# Mutating a nanobody against an FxLYD domain-containing protein

The target is an FxLYD domain-containing protein from Streptomycetaceae.

Target sequence: MTAGAADSGGRIPVDVTATNHGSDTADFTVAVDFQDASGNLLDATVASVDQVGAGQSKTVTVHSNRSLSGTVSVQVASALRH

Starting nanobody, numbered sequentially along the chain: QVQLVETGGGLVQAGGSLRLSCAASGRTSIIELMAWFRQAPGTEREFVALIFDFGYARYADSVKGRFVISRDNDKNMAYLQMNSLKSEDTAIYYCGAGSLDKPLSLLDADYYDYWGQGTQVTVSS

Predicted complex (target, then binder):
Amino acid sequence: MTAGAADSGGRIPVDVTATNHGSDTADFTVAVDFQDASGNLLDATVASVDQVGAGQSKTVTVHSNRSLSGTVSVQVASALRH
Amino acid sequence: QVQLVETGGGLVQAGGSLRLSCAASGRTSIIELMAWFRQAPGTEREFVALIFDFGYARYADSVKGRFVISRDNDKNMAYLQMNSLKSEDTAIYYCGAGSLDKPLSLLDADYYDYWGQGTQVTVSS
């Protein structure tokens, strides 16, 4: 995943990539957390990365749903969905 | 469509522990996200913890390290283990549930479509 600079509304865009190591086309749910420098949770959102072919990767962009300022770090966790 | 019922609240001394339970019934297949919020008199509902159906959990800063959220998908239950309780933890605790398709913060009460009636937790010094 890749986090960009805040937009004019203070929303942080994040590029989320899911890679399908399986044998069938799959959908992925990706949790996206935004944290301050102390590790405190500022925002949480979700990205859906759908229709990822076997052996392929797909990238979507989501953004924070709150306006955020200061140093922001991003963490992700994903689950395979069919 | 979905009904949520919280249990396990009560009166406890500071430093003590309680475990809250949230039982979901009805059309539970649409529940991808469960969360606990709390509300003290004169305040808005405050995020406490959330957990995805795949087990990923996150906590508000004020409870991190003291509270543990968990869920049992087979029983359609969510739990909140509350340790090292403080007087500022006194509140009505609400279980919320929702699906993962909204352009809203998961930390906001508006994200969640279904709510229980709440269970009172009172922490005495």

All structures and changes in binding described here are computed predictions, not laboratory measurements.

## 1. P103->E

Binder P103, in CDR3, only grazes target N65. What happens when it becomes glutamate?

Result: The modelled interface improves, and this mutant becomes the parent. E103 makes the same marginal contact as the proline, but nearby binder S105 gains a hydrogen bond to target R66. Proline restricts the backbone, so its removal may let the loop settle more comfortably against the target.

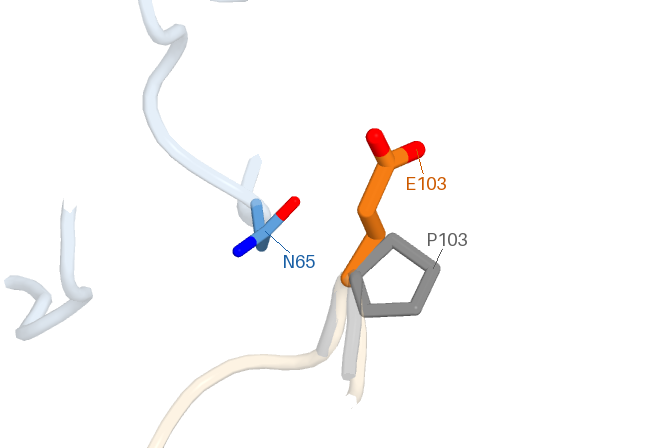
P103->E beside target N65, with the old side chain in gray, the new one in orange and the target in blue. The close-ups each come from a single predicted structure, whose polar contacts are dashed; the discussion ignores those that don't recur across predictions.

## 2. F54->I

In CDR2, binder F54 rests against target A79. How does a branched aliphatic side chain fare in place of the ring?

Result: The mutant is predicted to bind far worse and is set aside. I54 only brushes target S78 and A79, while binder Y56 shifts its packing from target D33 to S78. In this parent, the shorter side chain seems to fall short of the target strand and unsettle its neighbor.

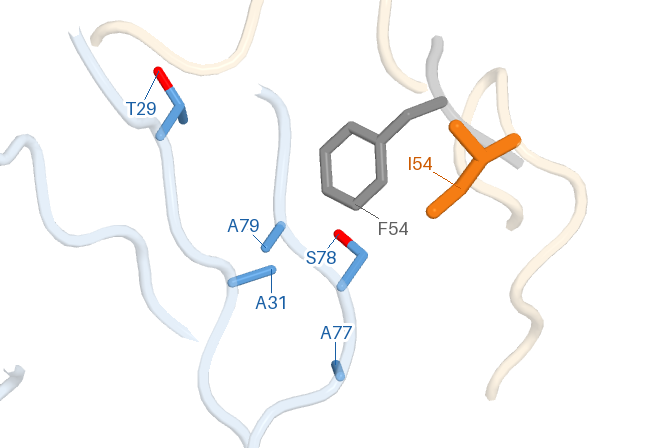
F54->I with target T29, A31, A77, S78 and A79.

## 3. Y56->F/D108->Y

What follows if binder Y56 in CDR2 loses its hydroxyl while D108 in CDR3 exchanges its charge for an aromatic ring?

Result: The modelled interaction gets much weaker, and the parent stays. In the parent, Y56 lies against target A31, D33 and A77 and hydrogen-bonds to D33, while D108 forms a salt bridge with target R66. Phenylalanine cannot make that hydrogen bond, nor tyrosine that salt bridge. The mutant cannot be placed reliably on the target, however, and either mutation could be responsible.

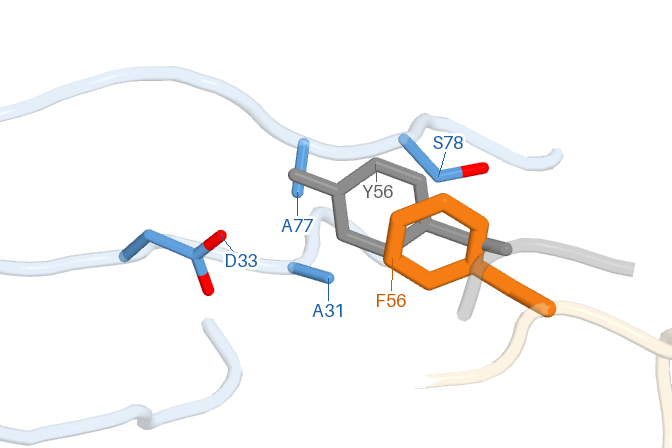
Y56->F with target A31, D33, A77 and S78.

## 4. S105->E

Binder S105 sits in the middle of CDR3. What does a longer, negatively charged side chain do here?

Result: The modelled interface deteriorates sharply, so serine is kept. S105 hydrogen-bonds to both target D43 and R66 and nestles against R66. The mutant has no dependable bound structure, but glutamate is plausibly too large for this spot and would bring its charge close to that of D43.

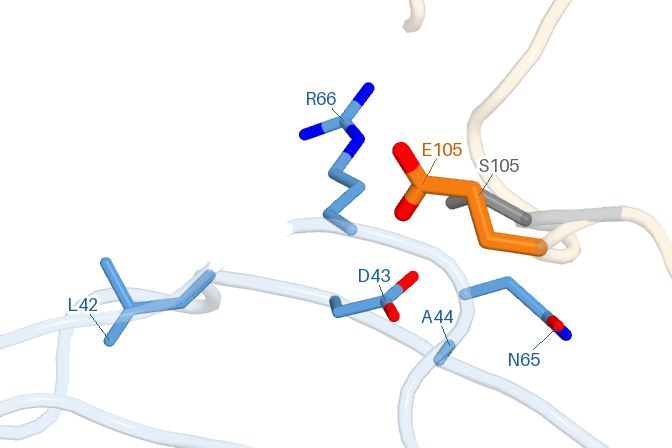
S105->E laid onto the parent's pose, with target L42, D43, A44, N65 and R66.

## 5. L104->G

What is the effect of removing the side chain of binder L104 in CDR3 altogether?

Result: Predicted binding is about the same, and the parent is retained. L104 hydrogen-bonds to target N65 through its backbone, and glycine does likewise, which suggests that the side chain adds little. Binder S105 loses its hydrogen bond and packing with target R66 at no evident cost, so that bond alone may not explain the gain in mutant 1.

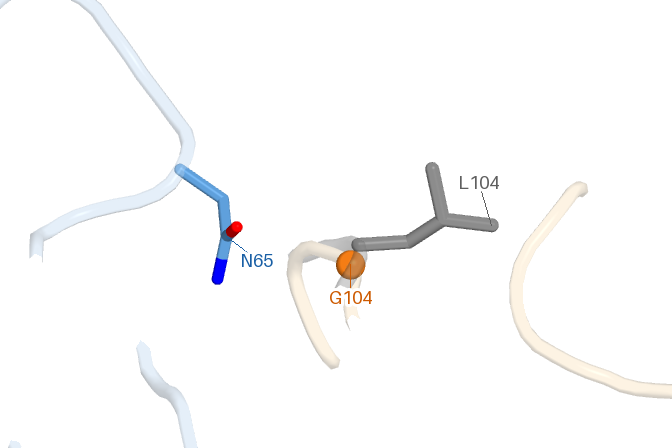
L104->G beside target N65.

## 6. L100->V/S105->E

How does glutamate at binder position 105 behave when L100, also in CDR3, is shortened to valine?

Result: This pair is predicted to bind far worse and is dropped. In the parent, L100 leans on target V46 and S105 links target D43 and R66; the mutant's placement is too uncertain to give new contacts. S105->E was damaging alone and could account for the whole loss, so little can be learned about valine.

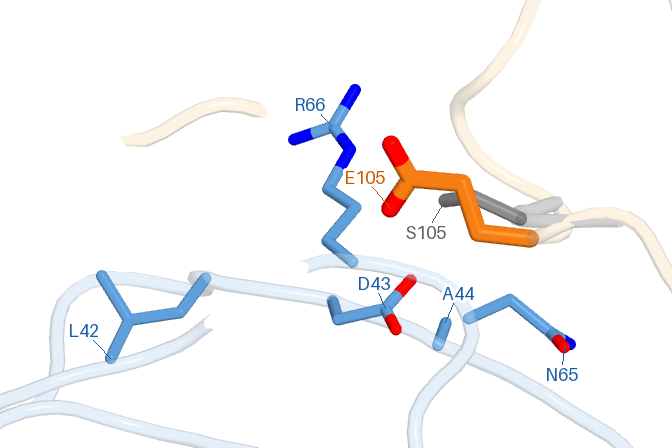
S105->E from the double mutant, laid onto the parent's pose, with target L42, D43, A44, N65 and R66.

## 7. F54->G/L104->Q

Suppose binder F54 is cut back to glycine and L104 becomes a polar glutamine. How does the interface respond?

Result: The modelled interaction becomes much weaker, and neither mutation is kept. G54 loses the packing on target A79 and finds no lasting contact. Q104 only skims target A44, T45 and N65, without the backbone hydrogen bond.

Farther away, binder Y56 stops packing against target A31 and D33, and binder D61 loses its bond to the backbone of target L41, although binder F47 now meets L41. Since position 104 tolerated glycine, the gap at 54 is the likelier cause, but this mutant does not separate the two.

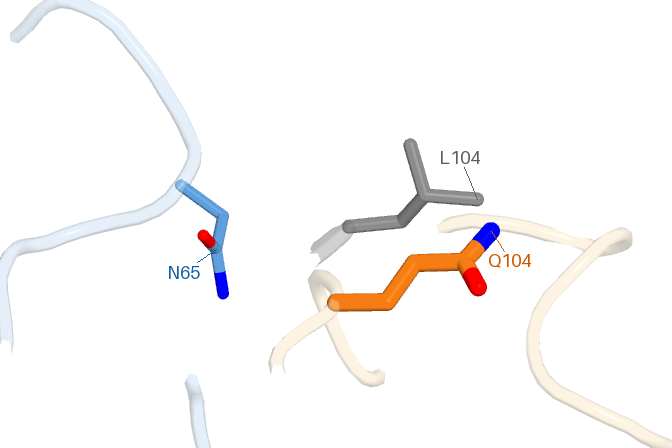
L104->Q beside target N65.

## 8. Y111->E

Binder Y111, in CDR3, makes only glancing contact with target V46. Does a change to glutamate matter?

Result: The modelled interface deteriorates, and tyrosine stays. E111 has no consistent contact with the target, and binder L107 loses its packing against target A44. The tyrosine may help hold CDR3 in shape, which would make it useful despite its slight direct contact.

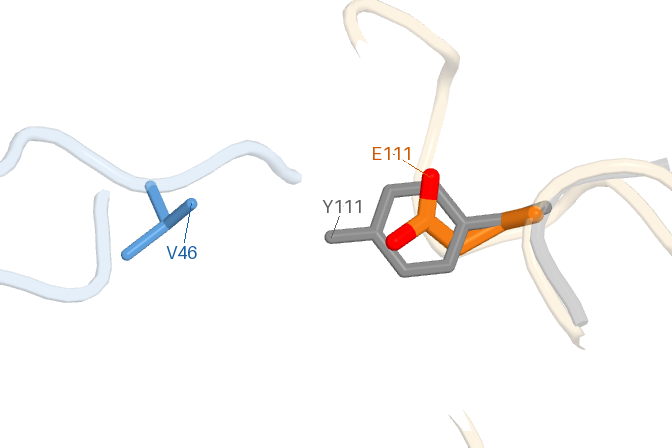
Y111->E beside target V46.

## 9. L106->F/L107->I

Two adjacent CDR3 leucines change shape but remain hydrophobic. What is the outcome?

Result: The mutant is predicted to bind far worse, leaving the parent in place. Binder L106 pairs backbone to backbone with target A44 and lies against A44 and T45, while binder L107 fits among target L41, D43, A44 and R66. No trustworthy pose emerges for the mutant. A bulkier ring at 106 or branching near the backbone at 107 could spoil this close fit along the strand.

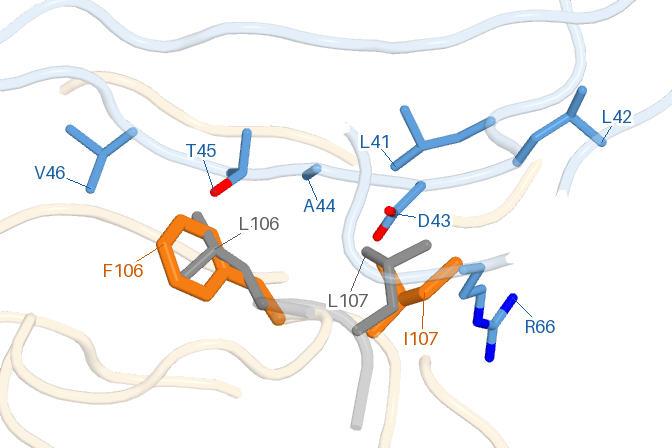
L106->F/L107->I with target L41, L42, D43, A44, T45, V46 and R66.

## 10. R58->K

Binder R58 lies in CDR2. What changes if lysine supplies its positive charge?

Result: The modelled interaction is essentially unchanged, and the parent stands. R58 forms a salt bridge with target D33 and a hydrogen bond with target Q75. K58 makes neither, but preserves the packing against target D33 and L41. That packing may matter more than the polar bonds, which must compete with water at a protein surface.

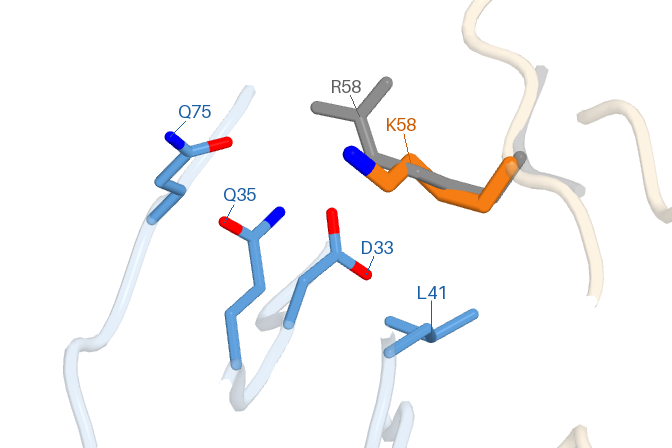
R58->K with target D33, Q35, L41 and Q75.

## 11. E103->K

The parent carries glutamate at binder position 103. What does reversing its charge do?

Result: Predicted binding holds level, so E103 remains. Both side chains barely reach target N65. With opposite charges performing alike, the gain in mutant 1 probably came from removing proline and not from adding an acid.

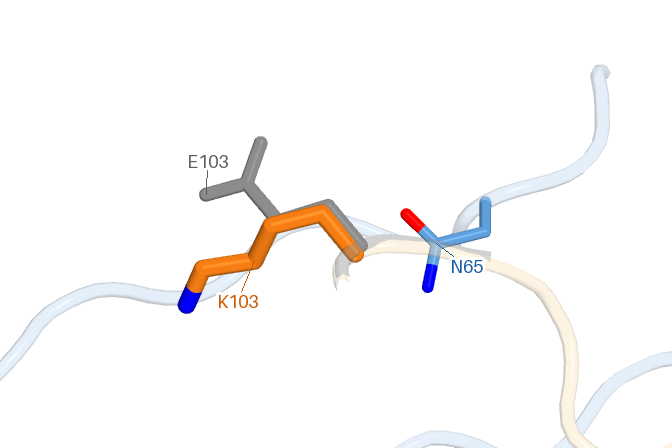
E103->K beside target N65.

## 12. L104->A

How does the binder fare with L104 trimmed to alanine?

Result: The modelled interface is much as before, and the parent is kept. Alanine preserves the backbone hydrogen bond to target N65, as glycine did. A main-chain contact can survive the loss of a side chain, and that appears to be the case here.

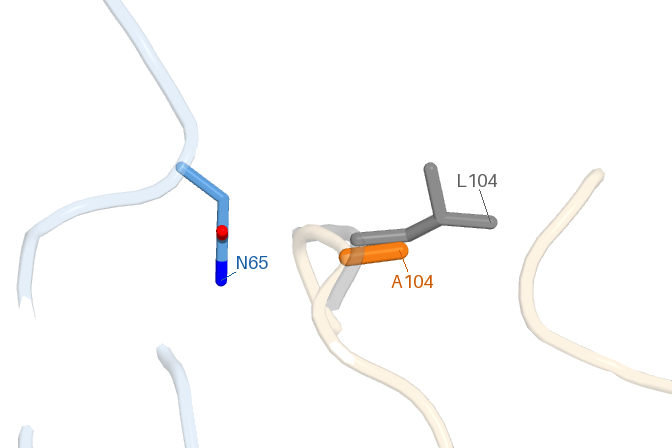
L104->A beside target N65.

## 13. L106->Y

With binder L107 left alone, what does tyrosine do in place of L106?

Result: The modelled interaction gets far weaker, and leucine is retained. Y106 spreads over target A44, T45 and now V46, but the backbone hydrogen bond with A44 disappears. Binder D61 and K64, in the framework, lose their bonds to the backbones of target L41 and G39. Binder F54 moves from target A79 to L80, and binder F52 picks up V46. The larger ring seems to push the nanobody out of register, at a cost that extra packing does not repay.

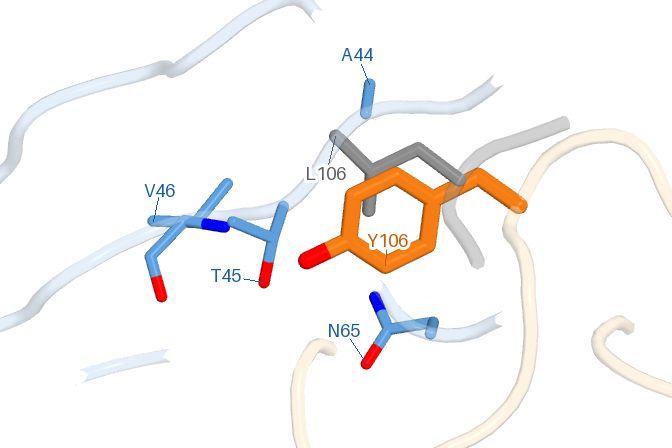
L106->Y with target A44, T45, V46 and N65.

## 14. L107->W

Tryptophan offers more hydrophobic surface than leucine. What happens when it replaces binder L107?

Result: The mutant is predicted to bind much worse and is discarded. Leucine sits among target L41, D43, A44 and R66, whereas the tryptophan mutant finds no reliable position on the target. The likely reading is that this niche is too small for an indole ring.

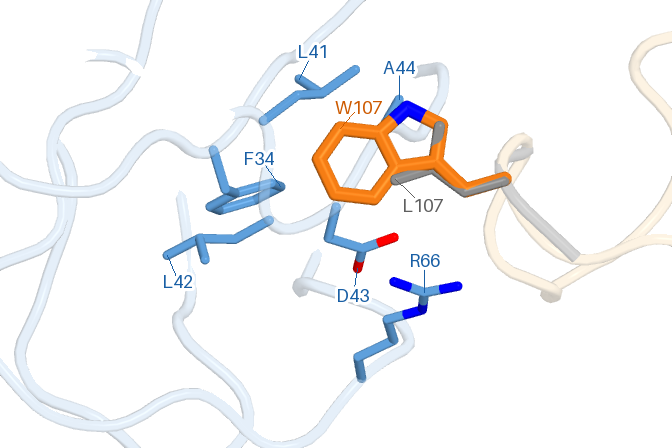
L107->W laid onto the parent's pose, with target F34, L41, L42, D43, A44 and R66.

## 15. F52->Y

What comes of adding a hydroxyl to binder F52 in CDR2?

Result: The modelled interaction gets stronger, and Y52 joins E103 in the parent. Either ring rests on target A31, and no new interaction appears, so the contacts do not explain the gain.

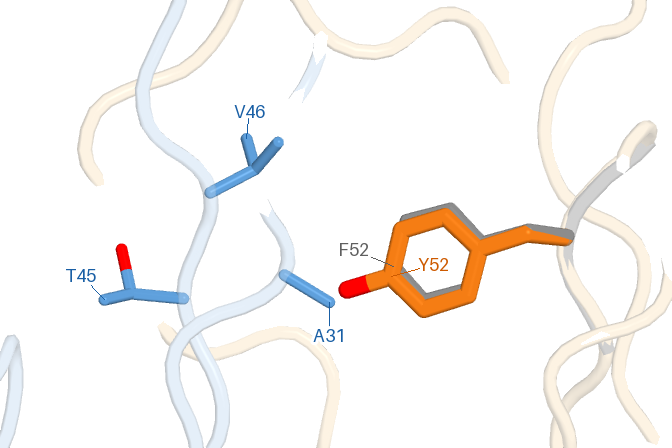
F52->Y with target A31, T45 and V46.

## 16. R58->L/L100->Y

Binder R58 becomes an uncharged leucine, and L100 grows into tyrosine. How does the pair perform?

Result: The modelled interface improves, and both mutations are carried forward. L58 gives up the salt bridge but still lies against target D33 and L41, consistent with mutant 10. Y100 keeps the contact with target V46 and extends to T29.

Elsewhere, binder F47 meets target L41, and binder Y52 gains packing on V46 and a hydrogen bond to the backbone of target T45. Binder Y56 no longer packs against D33. Fuller coverage of the target's nonpolar strand residues may explain the gain, though neither mutation can be credited alone.

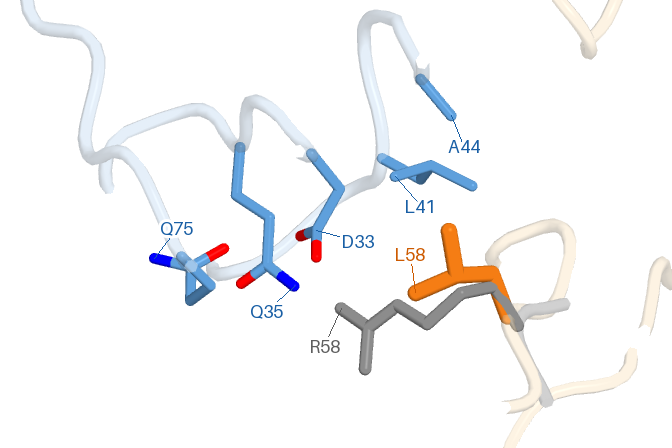
R58->L with target D33, Q35, L41, A44 and Q75.

## 17. S105->Y

Tyrosine has a hydroxyl, like serine, but carries it on a large ring. How does it do at binder position 105?

Result: The modelled interface deteriorates greatly, so S105 stays. Y105 lies against target D43 and R66 and hydrogen-bonds to R66 and the backbone of target L42, but loses serine's bond to D43. R66 also loses its packing with binder L107 and its salt bridge with binder D108. Together with the glutamate mutant, this suggests that position 105 must be small so that its neighbors can share R66.

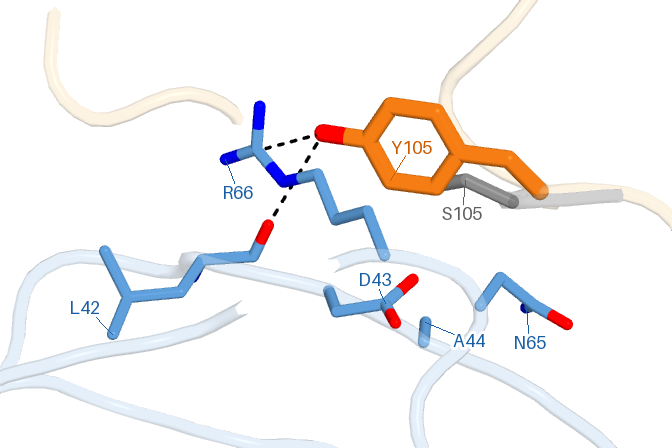
S105->Y with target L42, D43, A44, N65 and R66.

## 18. F54->I

The binder has acquired Y52, L58 and Y100 since mutant 2. What does isoleucine at position 54 do in this parent?

Result: The mutant is predicted to bind better and becomes the parent. F54 had come to lie against target T29, A77 and A79; I54 packs against T29, S78 and A79. Next door, binder D53 gains packing and a hydrogen bond with T29, plus a hydrogen bond to the backbone of target H82.

The intervening mutations may have seated CDR2 so that a smaller side chain now lets the loop draw closer. The same mutation can thus have opposite predicted effects in different parents.

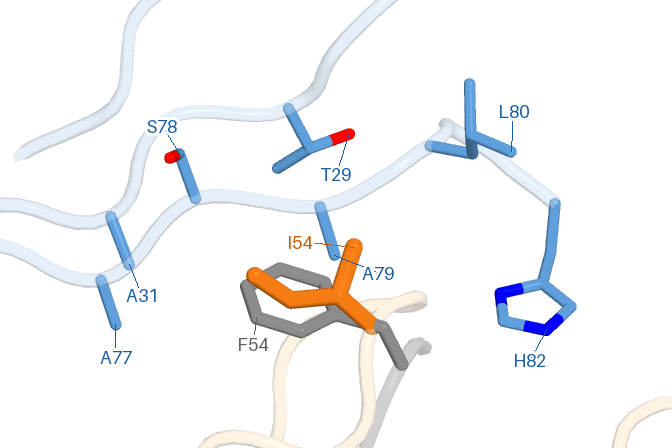
F54->I with target T29, A31, A77, S78, A79, L80 and H82.

## 19. Y59->R

Binder Y59, in CDR2, just grazes target L41. What is the effect of arginine here?

Result: Predicted binding is about the same, and the mutation is not adopted. R59 touches L41 as lightly as tyrosine did, suggesting a peripheral position. Binder L107 gains packing against target A44 without a clear benefit.

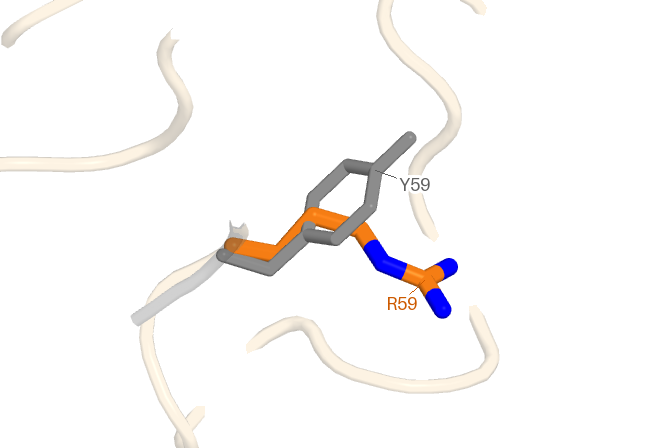
Y59->R, with no target residue near enough to be drawn.

## What the predictions favor

The best design is mutant 18, which carries F52->Y/F54->I/R58->L/L100->Y/P103->E. It is predicted to bind far better than the starting nanobody, and its interface is modelled with confidence.

Final sequence: QVQLVETGGGLVQAGGSLRLSCAASGRTSIIELMAWFRQAPGTEREFVALIYDIGYALYADSVKGRFVISRDNDKNMAYLQMNSLKSEDTAIYYCGAGSYDKELSLLDADYYDYWGQGTQVTVSS

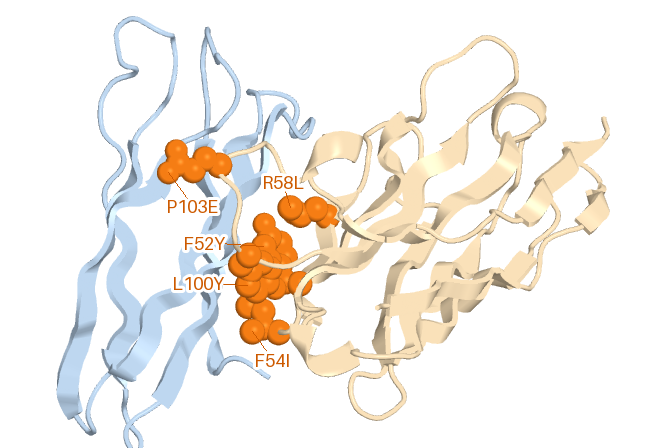
The final complex, with the target in pale blue, the binder in pale orange and the side chains that differ from the start as orange spheres.

The predictions favor a closely fitted CDR3: a small hydrogen-bonding serine at 105 beside target D43 and R66, and leucines at 106 and 107 along the strand around target A44. The best design also retains the bonds from binder D108 to target R66 and binder Y56 to target D33, which were tested only together. Binder E32, D61 and K64 add polar contacts with target R81, L41 and G39, but were never mutated.

Across target T29, A31, L41 and V46, the predictions favor aromatic and aliphatic packing from binder Y52 and the L58/Y100 pair. With those in place, isoleucine is preferred at 54. Binder position 103 does well with either charge in place of proline, 104 accepts small residues that preserve its backbone bond, and 59 tolerates arginine.

The changes to avoid, on these predictions, are long or bulky side chains at binder position 105, large rings at 106 or 107, glutamate at 111, and a smaller residue at 54 without the accompanying mutations.